Target, a CPCC family cysteine-rich protein from Enterobacter cloacae: MEQAMMNNGSYPCPCCANKTIDEPGCYEICPVCGWEDDPVQSADPDFSGGANSPSLNEAKRAFNEQYLRLSLQRALLGNVTPNIRAVITELSGKNISLLFYFEGEVDDDDEELASVIETEIIADFDDDFTVDTIVQRLDYPQRIKNTNGLLVYLRKE

Starting minibinder: NMSKEEEYEEIKEFRDSRISEQKELQEELIEELGEEEAEETEEFQRTVRAMKHLKQKFREKVEALLQ

Folding the sequences together gives this model.
């Protein structure tokens, strides 16, 4: 008896790339990300208001941002030390940025830790993604500086 | 004050240690599943991407050091 092959569709979803589509351009709904495969939005990836409210490019960005948040949450498991005050990430196209604020002098162990987390994240993404990491000292009670990025970790003070 | 040679060895040791960790994960998967099936897992593919990244970062750090 063959099992149902939910994850073994013939074609990748235009939004999330999981192989969940049996016939491209036939308005199938991807069970992973919820994108409805509208051929008009595939042909014009900035077109909003097709079968999906967002455009394909908007939906891809939203999916990748949520995936990045989850990837960073996983990478932080077991890697948060008392010296980390905040971890901020941003996705711009296929470029991932990481920003670590540390308490006290940033030493070799802190930089190695940031590199470990960076590597765990980029391993979750395809080869055309890049990641760049900045580590900075910012001692309490200085406030975490505003960025446009996603604040994923904030130390309780 | 580290010399450039000392900095290079430190960067290389970091890369090698991190690559060894990834190879250990690969070996564990191969022992559990066999080589062919292990290589098809997402966990194994993550190690491949991690090692590629570590090698690229090593090249970037060495290039910066030699400027």

All structures and outcomes here are computed predictions, and none has been measured in a laboratory.

## Mutant 1

Does Arg46Ala gain or lose affinity for the target?

Prediction: It loses a great deal. Arg46, on the binder's third helix, forms salt bridges with target Glu120 and Asp124, hydrogen-bonds to the Glu120 backbone and rests against Ala123. Alanine lacks the necessary reach and charge, and the mutant cannot be placed reliably. The starting design stays.

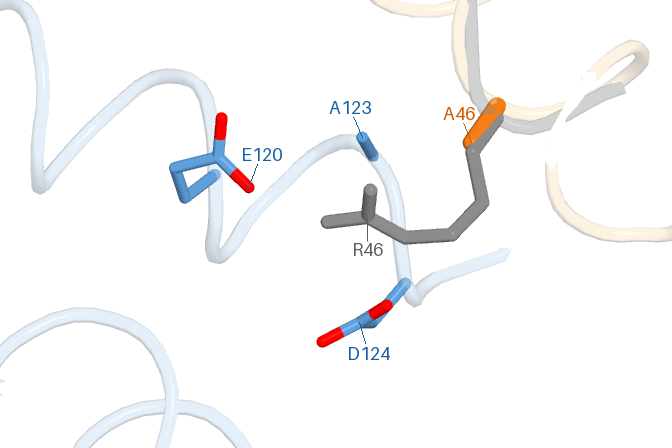
Arg46Ala overlaid on the earlier pose near Glu120, Ala123 and Asp124, with the old side chain gray, the new one orange and target residues blue. These views use one predicted model apiece and draw its polar contacts as dashes; only those that persist from model to model count as bonds in the text.

## Mutant 2

What does His53Phe do to the strength of the complex?

Prediction: Nothing notable. His53, on the third helix, hydrogen-bonds to target Glu118 and lies against it, Thr119 and Ile122. Phenylalanine loses the bond but keeps the packing and reaches target Val131, while binder Lys57 pairs with Glu118. These changes may cancel out, and histidine is retained.

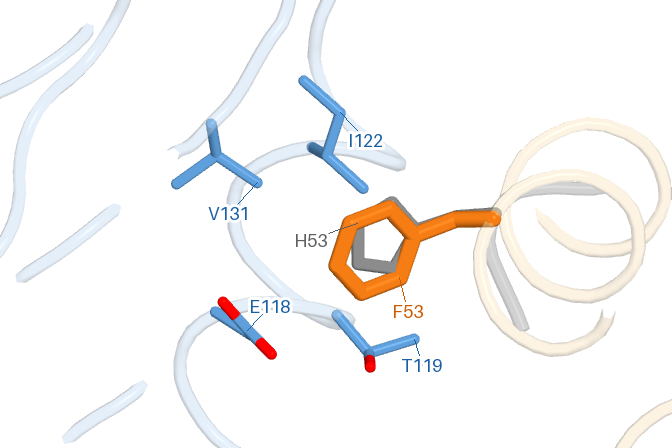
His53Phe with target Glu118, Thr119, Ile122 and Val131.

## Mutant 3

Is binding tighter, looser or the same with His53Glu?

Prediction: Much looser, so His53 stays. No dependable binding arrangement emerges. Glutamate probably suffers from replacing a ring with a negative charge beside target Glu118.

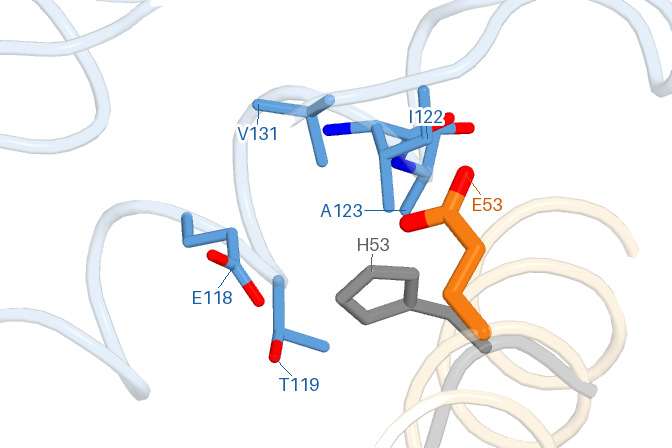
His53Glu overlaid on the earlier pose near target Glu118, Thr119, Ile122, Ala123 and Val131.

## Mutant 4

Does Arg49Ala + Lys57Met make the binder stick better?

Prediction: No, far worse, and the pair is dropped. On the third helix, Arg49 hydrogen-bonds to the backbone of target Ala123 and Phe125, and Lys57 pairs with target Asp132. Neither replacement can supply those interactions, and the mutant's position is uncertain. Either loss could be responsible.

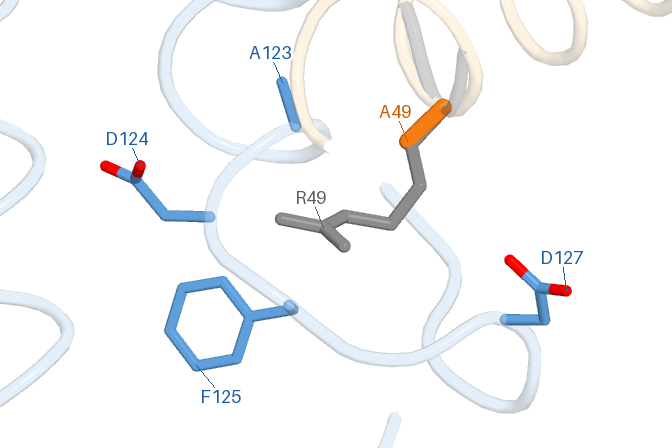
Arg49Ala overlaid on the earlier pose near target Ala123, Asp124, Phe125 and Asp127.

## Mutant 5

How does Lys52Pro affect the bound state?

Prediction: It is destabilised, so Lys52 stays. The lysine forms a salt bridge with Asp127 in a target loop. Proline removes the charge and may also distort the binder's third helix, though the modelled complex is too uncertain to show which matters.

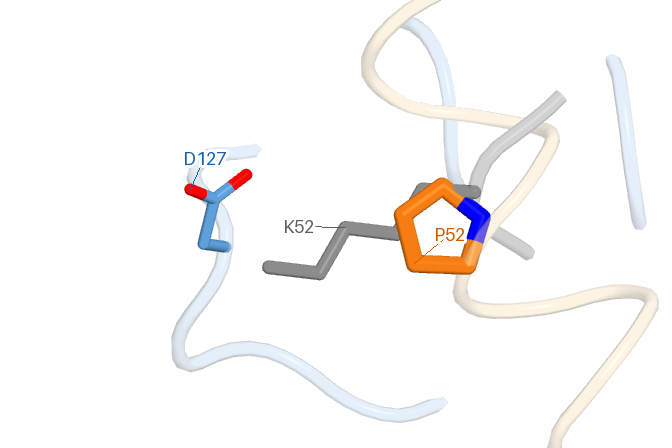
Lys52Pro with target Asp127.

## Mutant 6

Does Leu54Ala + Lys57Ala gain or lose affinity?

Prediction: It loses heavily and is discarded. Binder Leu54 sits against target Thr119, and Lys57 pairs with target Asp132. Trimming both leaves no trustworthy arrangement, plausibly through lost packing and attraction, whose shares cannot be separated.

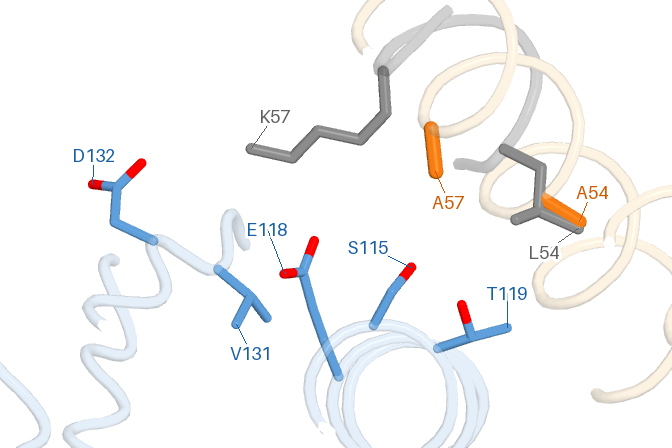
Leu54Ala + Lys57Ala with target Ser115, Glu118, Thr119, Val131 and Asp132.

## Mutant 7

What does Arg46Phe + His53Leu do to the strength of the complex?

Prediction: It weakens it greatly, and neither substitution is kept. These hydrophobic side chains cannot reproduce the arginine's salt bridges to target Glu120 and Asp124 or the histidine's hydrogen bond to Glu118. Docking becomes unreliable. Losing Arg46 could suffice, judging by Arg46Ala, so leucine's own effect is unknown.

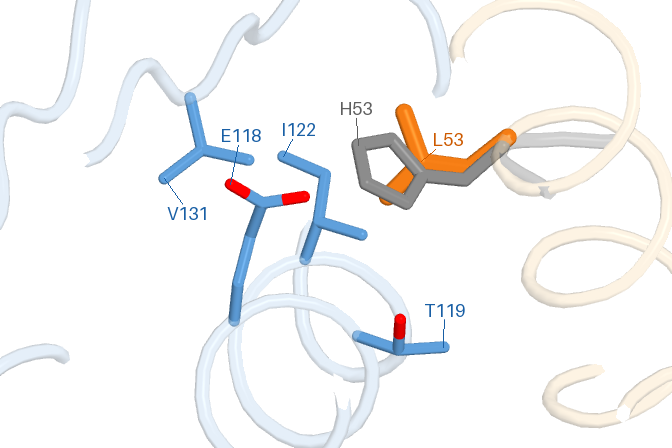
His53Leu overlaid on the earlier pose near target Glu118, Thr119, Ile122 and Val131.

## Mutant 8

What is the verdict on Gln22Tyr: tighter, looser or the same?

Prediction: Much tighter. Gln22, on the binder's first helix, has no lasting contact with the target. Tyrosine lies against target Thr119 and hydrogen-bonds to Glu120, so a large ring with a polar tip appears to suit this spot. This becomes the best design so far.

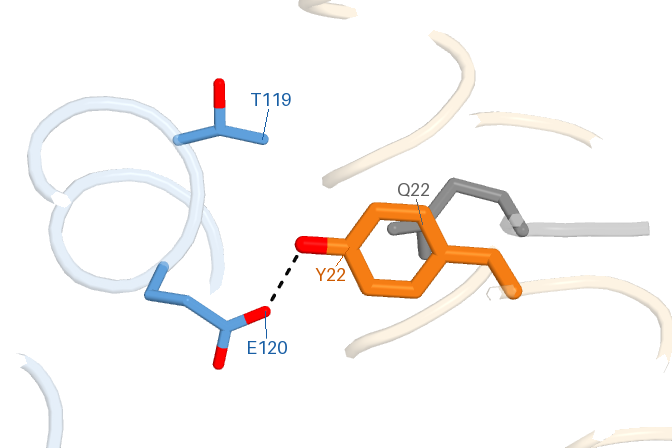
Gln22Tyr with target Thr119 and Glu120.

## Mutant 9

Does adding Arg18Gln help the binder hold on?

Prediction: Yes, binding improves. In the Tyr22 design, first-helix Arg18 rests on target Val116 and forms a salt bridge with Glu120. Glutamine only grazes Val116, while binder Lys57 gains a salt bridge with target Glu118. That bridge also appeared with His53Phe without a net benefit, so the contacts do not fully explain the gain. Gln18 joins Tyr22 in the best design so far.

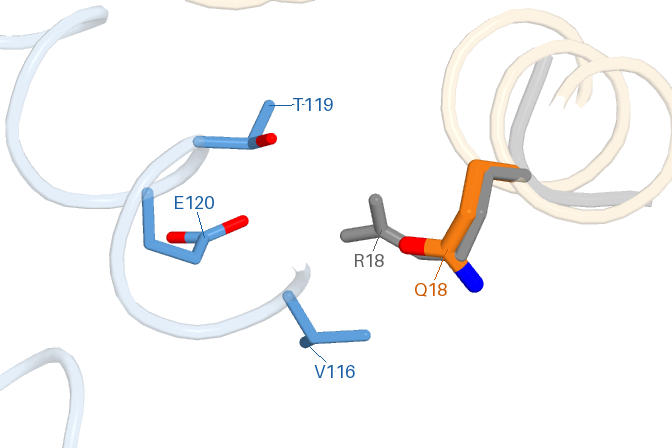
Arg18Gln with target Val116, Thr119 and Glu120.

## Mutant 10

What is the impact of Phe14Ile + Gln45Glu on the bound state?

Prediction: It is destabilised, and the pair is set aside. First-helix Phe14 covers target Glu112, Ser115 and Val116, whereas isoleucine reaches only Glu112. Binder Gln18 picks up contacts with Ser115 and Val116, but Lys57 loses target Glu118. Binder position 45 makes no sustained contact either way. Reduced packing is a plausible cause, although added negative charge could contribute.

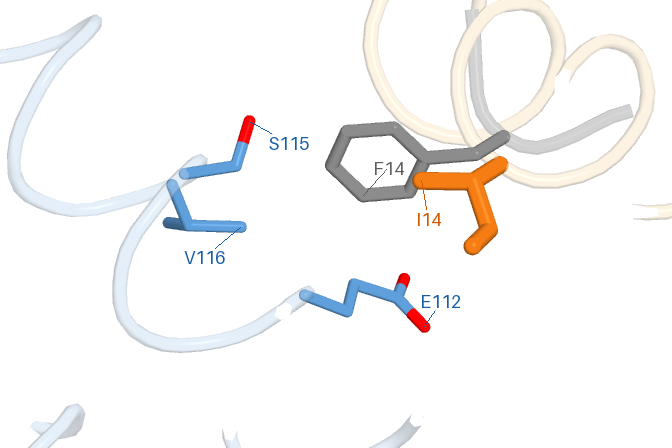
Phe14Ile with target Glu112, Ser115 and Val116.

## Mutant 11

Does Leu25Glu gain or lose affinity against the best design so far?

Prediction: Neither; affinity is roughly conserved, and Leu25 stays. This first-helix leucine has no persistent target contact. Glutamate brings a like charge near target Glu120, but the position is perhaps too peripheral for that to matter.

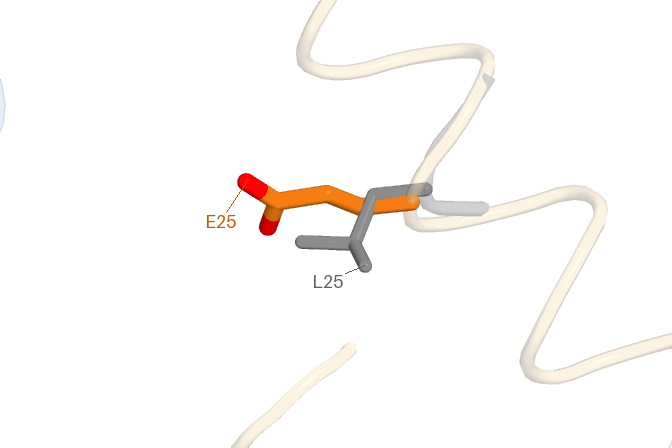
Leu25Glu, with no target residue close enough to be drawn.

## Mutant 12

What does Phe14Trp + Leu54Ser do to the strength of the complex?

Prediction: It weakens it sharply, so neither is carried forward. Tryptophan keeps the phenylalanine's contacts with target Glu112 and Ser115 but misses Val116. Serine scarcely reaches target Thr119, where leucine packed. Poorer fit on both binder helices may explain the loss, though neither substitution is tested alone.

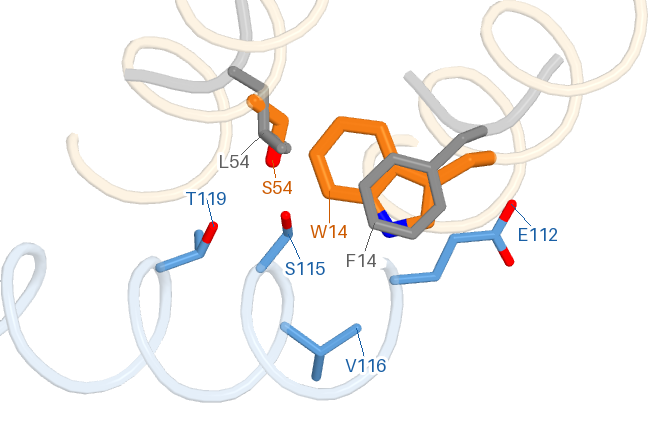
Phe14Trp + Leu54Ser with target Glu112, Ser115, Val116 and Thr119.

## Mutant 13

Is binding tighter, looser or the same with Arg46Gln + Lys57Thr?

Prediction: Far looser, and both are dropped. Neutral side chains cannot maintain the salt bridges from binder position 46 to target Glu120 and Asp124, or from 57 to Glu118. No convincing complex results, and either substitution could be the cause.

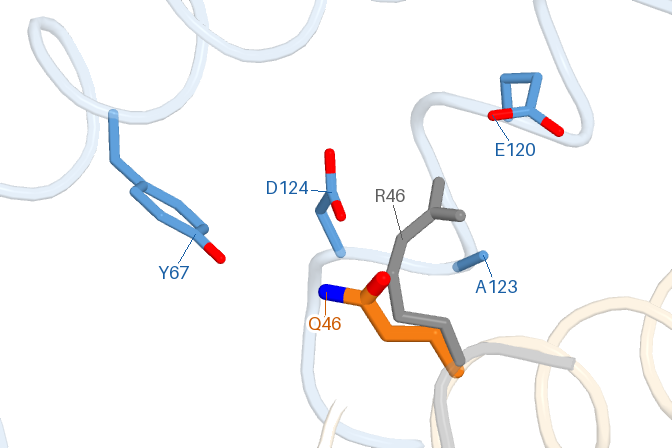
Arg46Gln overlaid on the earlier pose near target Tyr67, Glu120, Ala123 and Asp124.

## Mutant 14

Does Arg46Leu make the binder stick better?

Prediction: No, much worse, so Arg46 stays. Leucine might imitate the arginine's packing against target Ala123, but offers nothing polar to Glu120 or Asp124. The binding arrangement is uncertain, suggesting that hydrophobic bulk is not enough.

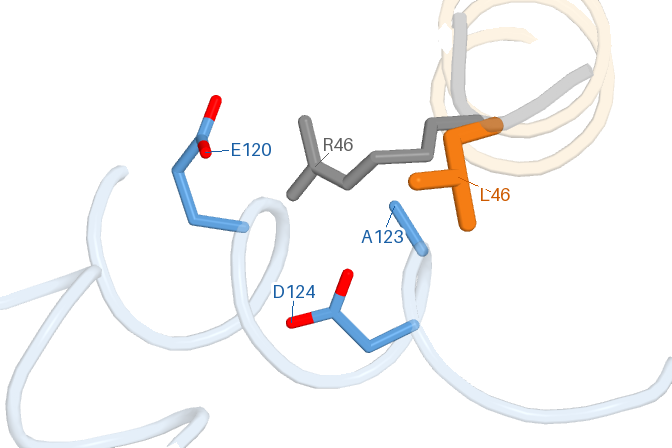
Arg46Leu overlaid on the earlier pose near target Glu120, Ala123 and Asp124.

## Mutant 15

How does Tyr22Pro affect the bound state?

Prediction: It is strongly destabilised, and Tyr22 is retained. Proline gives up the packing on target Thr119 and Glu120 and the hydrogen bond to Glu120. Binder Phe14 also loses target Val116, hinting at a disturbed first helix. A new hydrogen bond from binder Gln18 to target Ser115 does not appear to compensate.

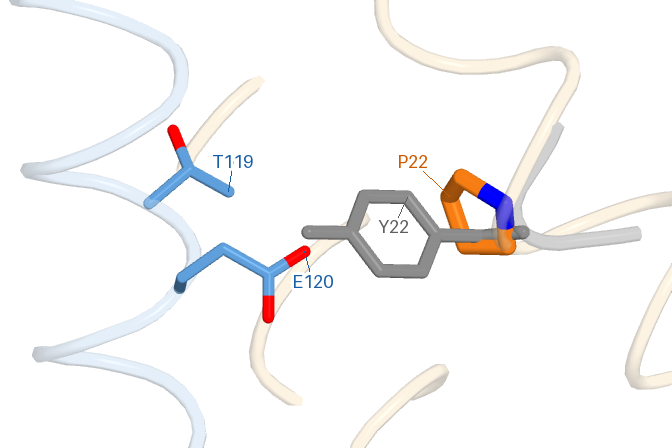
Tyr22Pro with target Thr119 and Glu120.

## Mutant 16

Does Arg46Ser gain or lose affinity?

Prediction: It loses a great deal and is discarded. Serine can hydrogen-bond, but is short and uncharged, and the mutant has no well-defined placement. Taken together, the substitutions here suggest that target Glu120 and Asp124 call for a long, positive side chain.

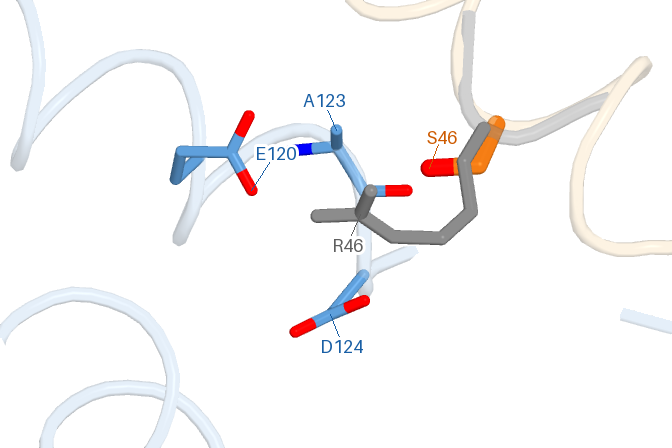
Arg46Ser overlaid on the earlier pose near target Glu120, Ala123 and Asp124.

## Mutant 17

What does Glu7Arg + Glu10Arg do to the strength of the complex?

Prediction: It strengthens it. On the binder's first helix, Glu7 has no regular target contact, and Glu10 sits near the like charges of target Asp108 and Glu112. Arg7 now pairs with Asp108, while Arg10 lies against Asp108 and forms salt bridges with it, Asp109 and Glu112. Turning repulsion into attraction probably explains the gain, which belongs to the pair. Both are kept.

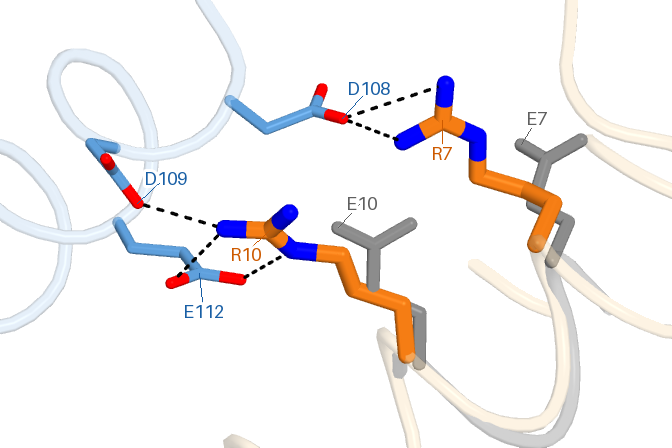
Glu7Arg + Glu10Arg with target Asp108, Asp109 and Glu112.

## What this target wants

The best design overall carries Glu7Arg + Glu10Arg + Arg18Gln + Gln22Tyr and is predicted to bind far better than the start, with a confidently modelled interface.

Final sequence: NMSKEERYERIKEFRDSQISEYKELQEELIEELGEEEAEETEEFQRTVRAMKHLKQKFREKVEALLQ

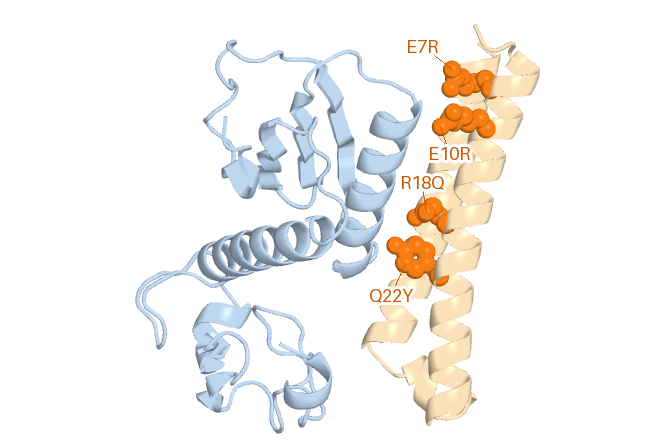
The final complex, with the target pale blue, the binder pale orange and side chains that differ from the start as orange spheres.

The predictions favor positive side chains along this acidic target surface. Binder Arg46, facing target Glu120 and Asp124, has the strongest support, since every mutant lacking it fares far worse. Arginines at binder positions 7 and 10 suit target Asp108, Asp109 and Glu112. Binder Arg49 reaches the target backbone, while Lys52 and Lys57 meet target Asp127 and Glu118, though their individual contributions are less certain. Charge is not favored everywhere: glutamine outperforms arginine at binder position 18.

Between the charges, the predictions favor close packing: tyrosine at binder position 22 against target Thr119 and Glu120, and histidine or phenylalanine at 53 against Glu118, Thr119 and Ile122. Binder Phe14 over target Val116 and Leu54 on Thr119 also look worth keeping, although they were changed only in double mutants. The predictions argue against neutral replacements for binder Arg46, glutamate at 53, and proline at helical positions 22 and 52.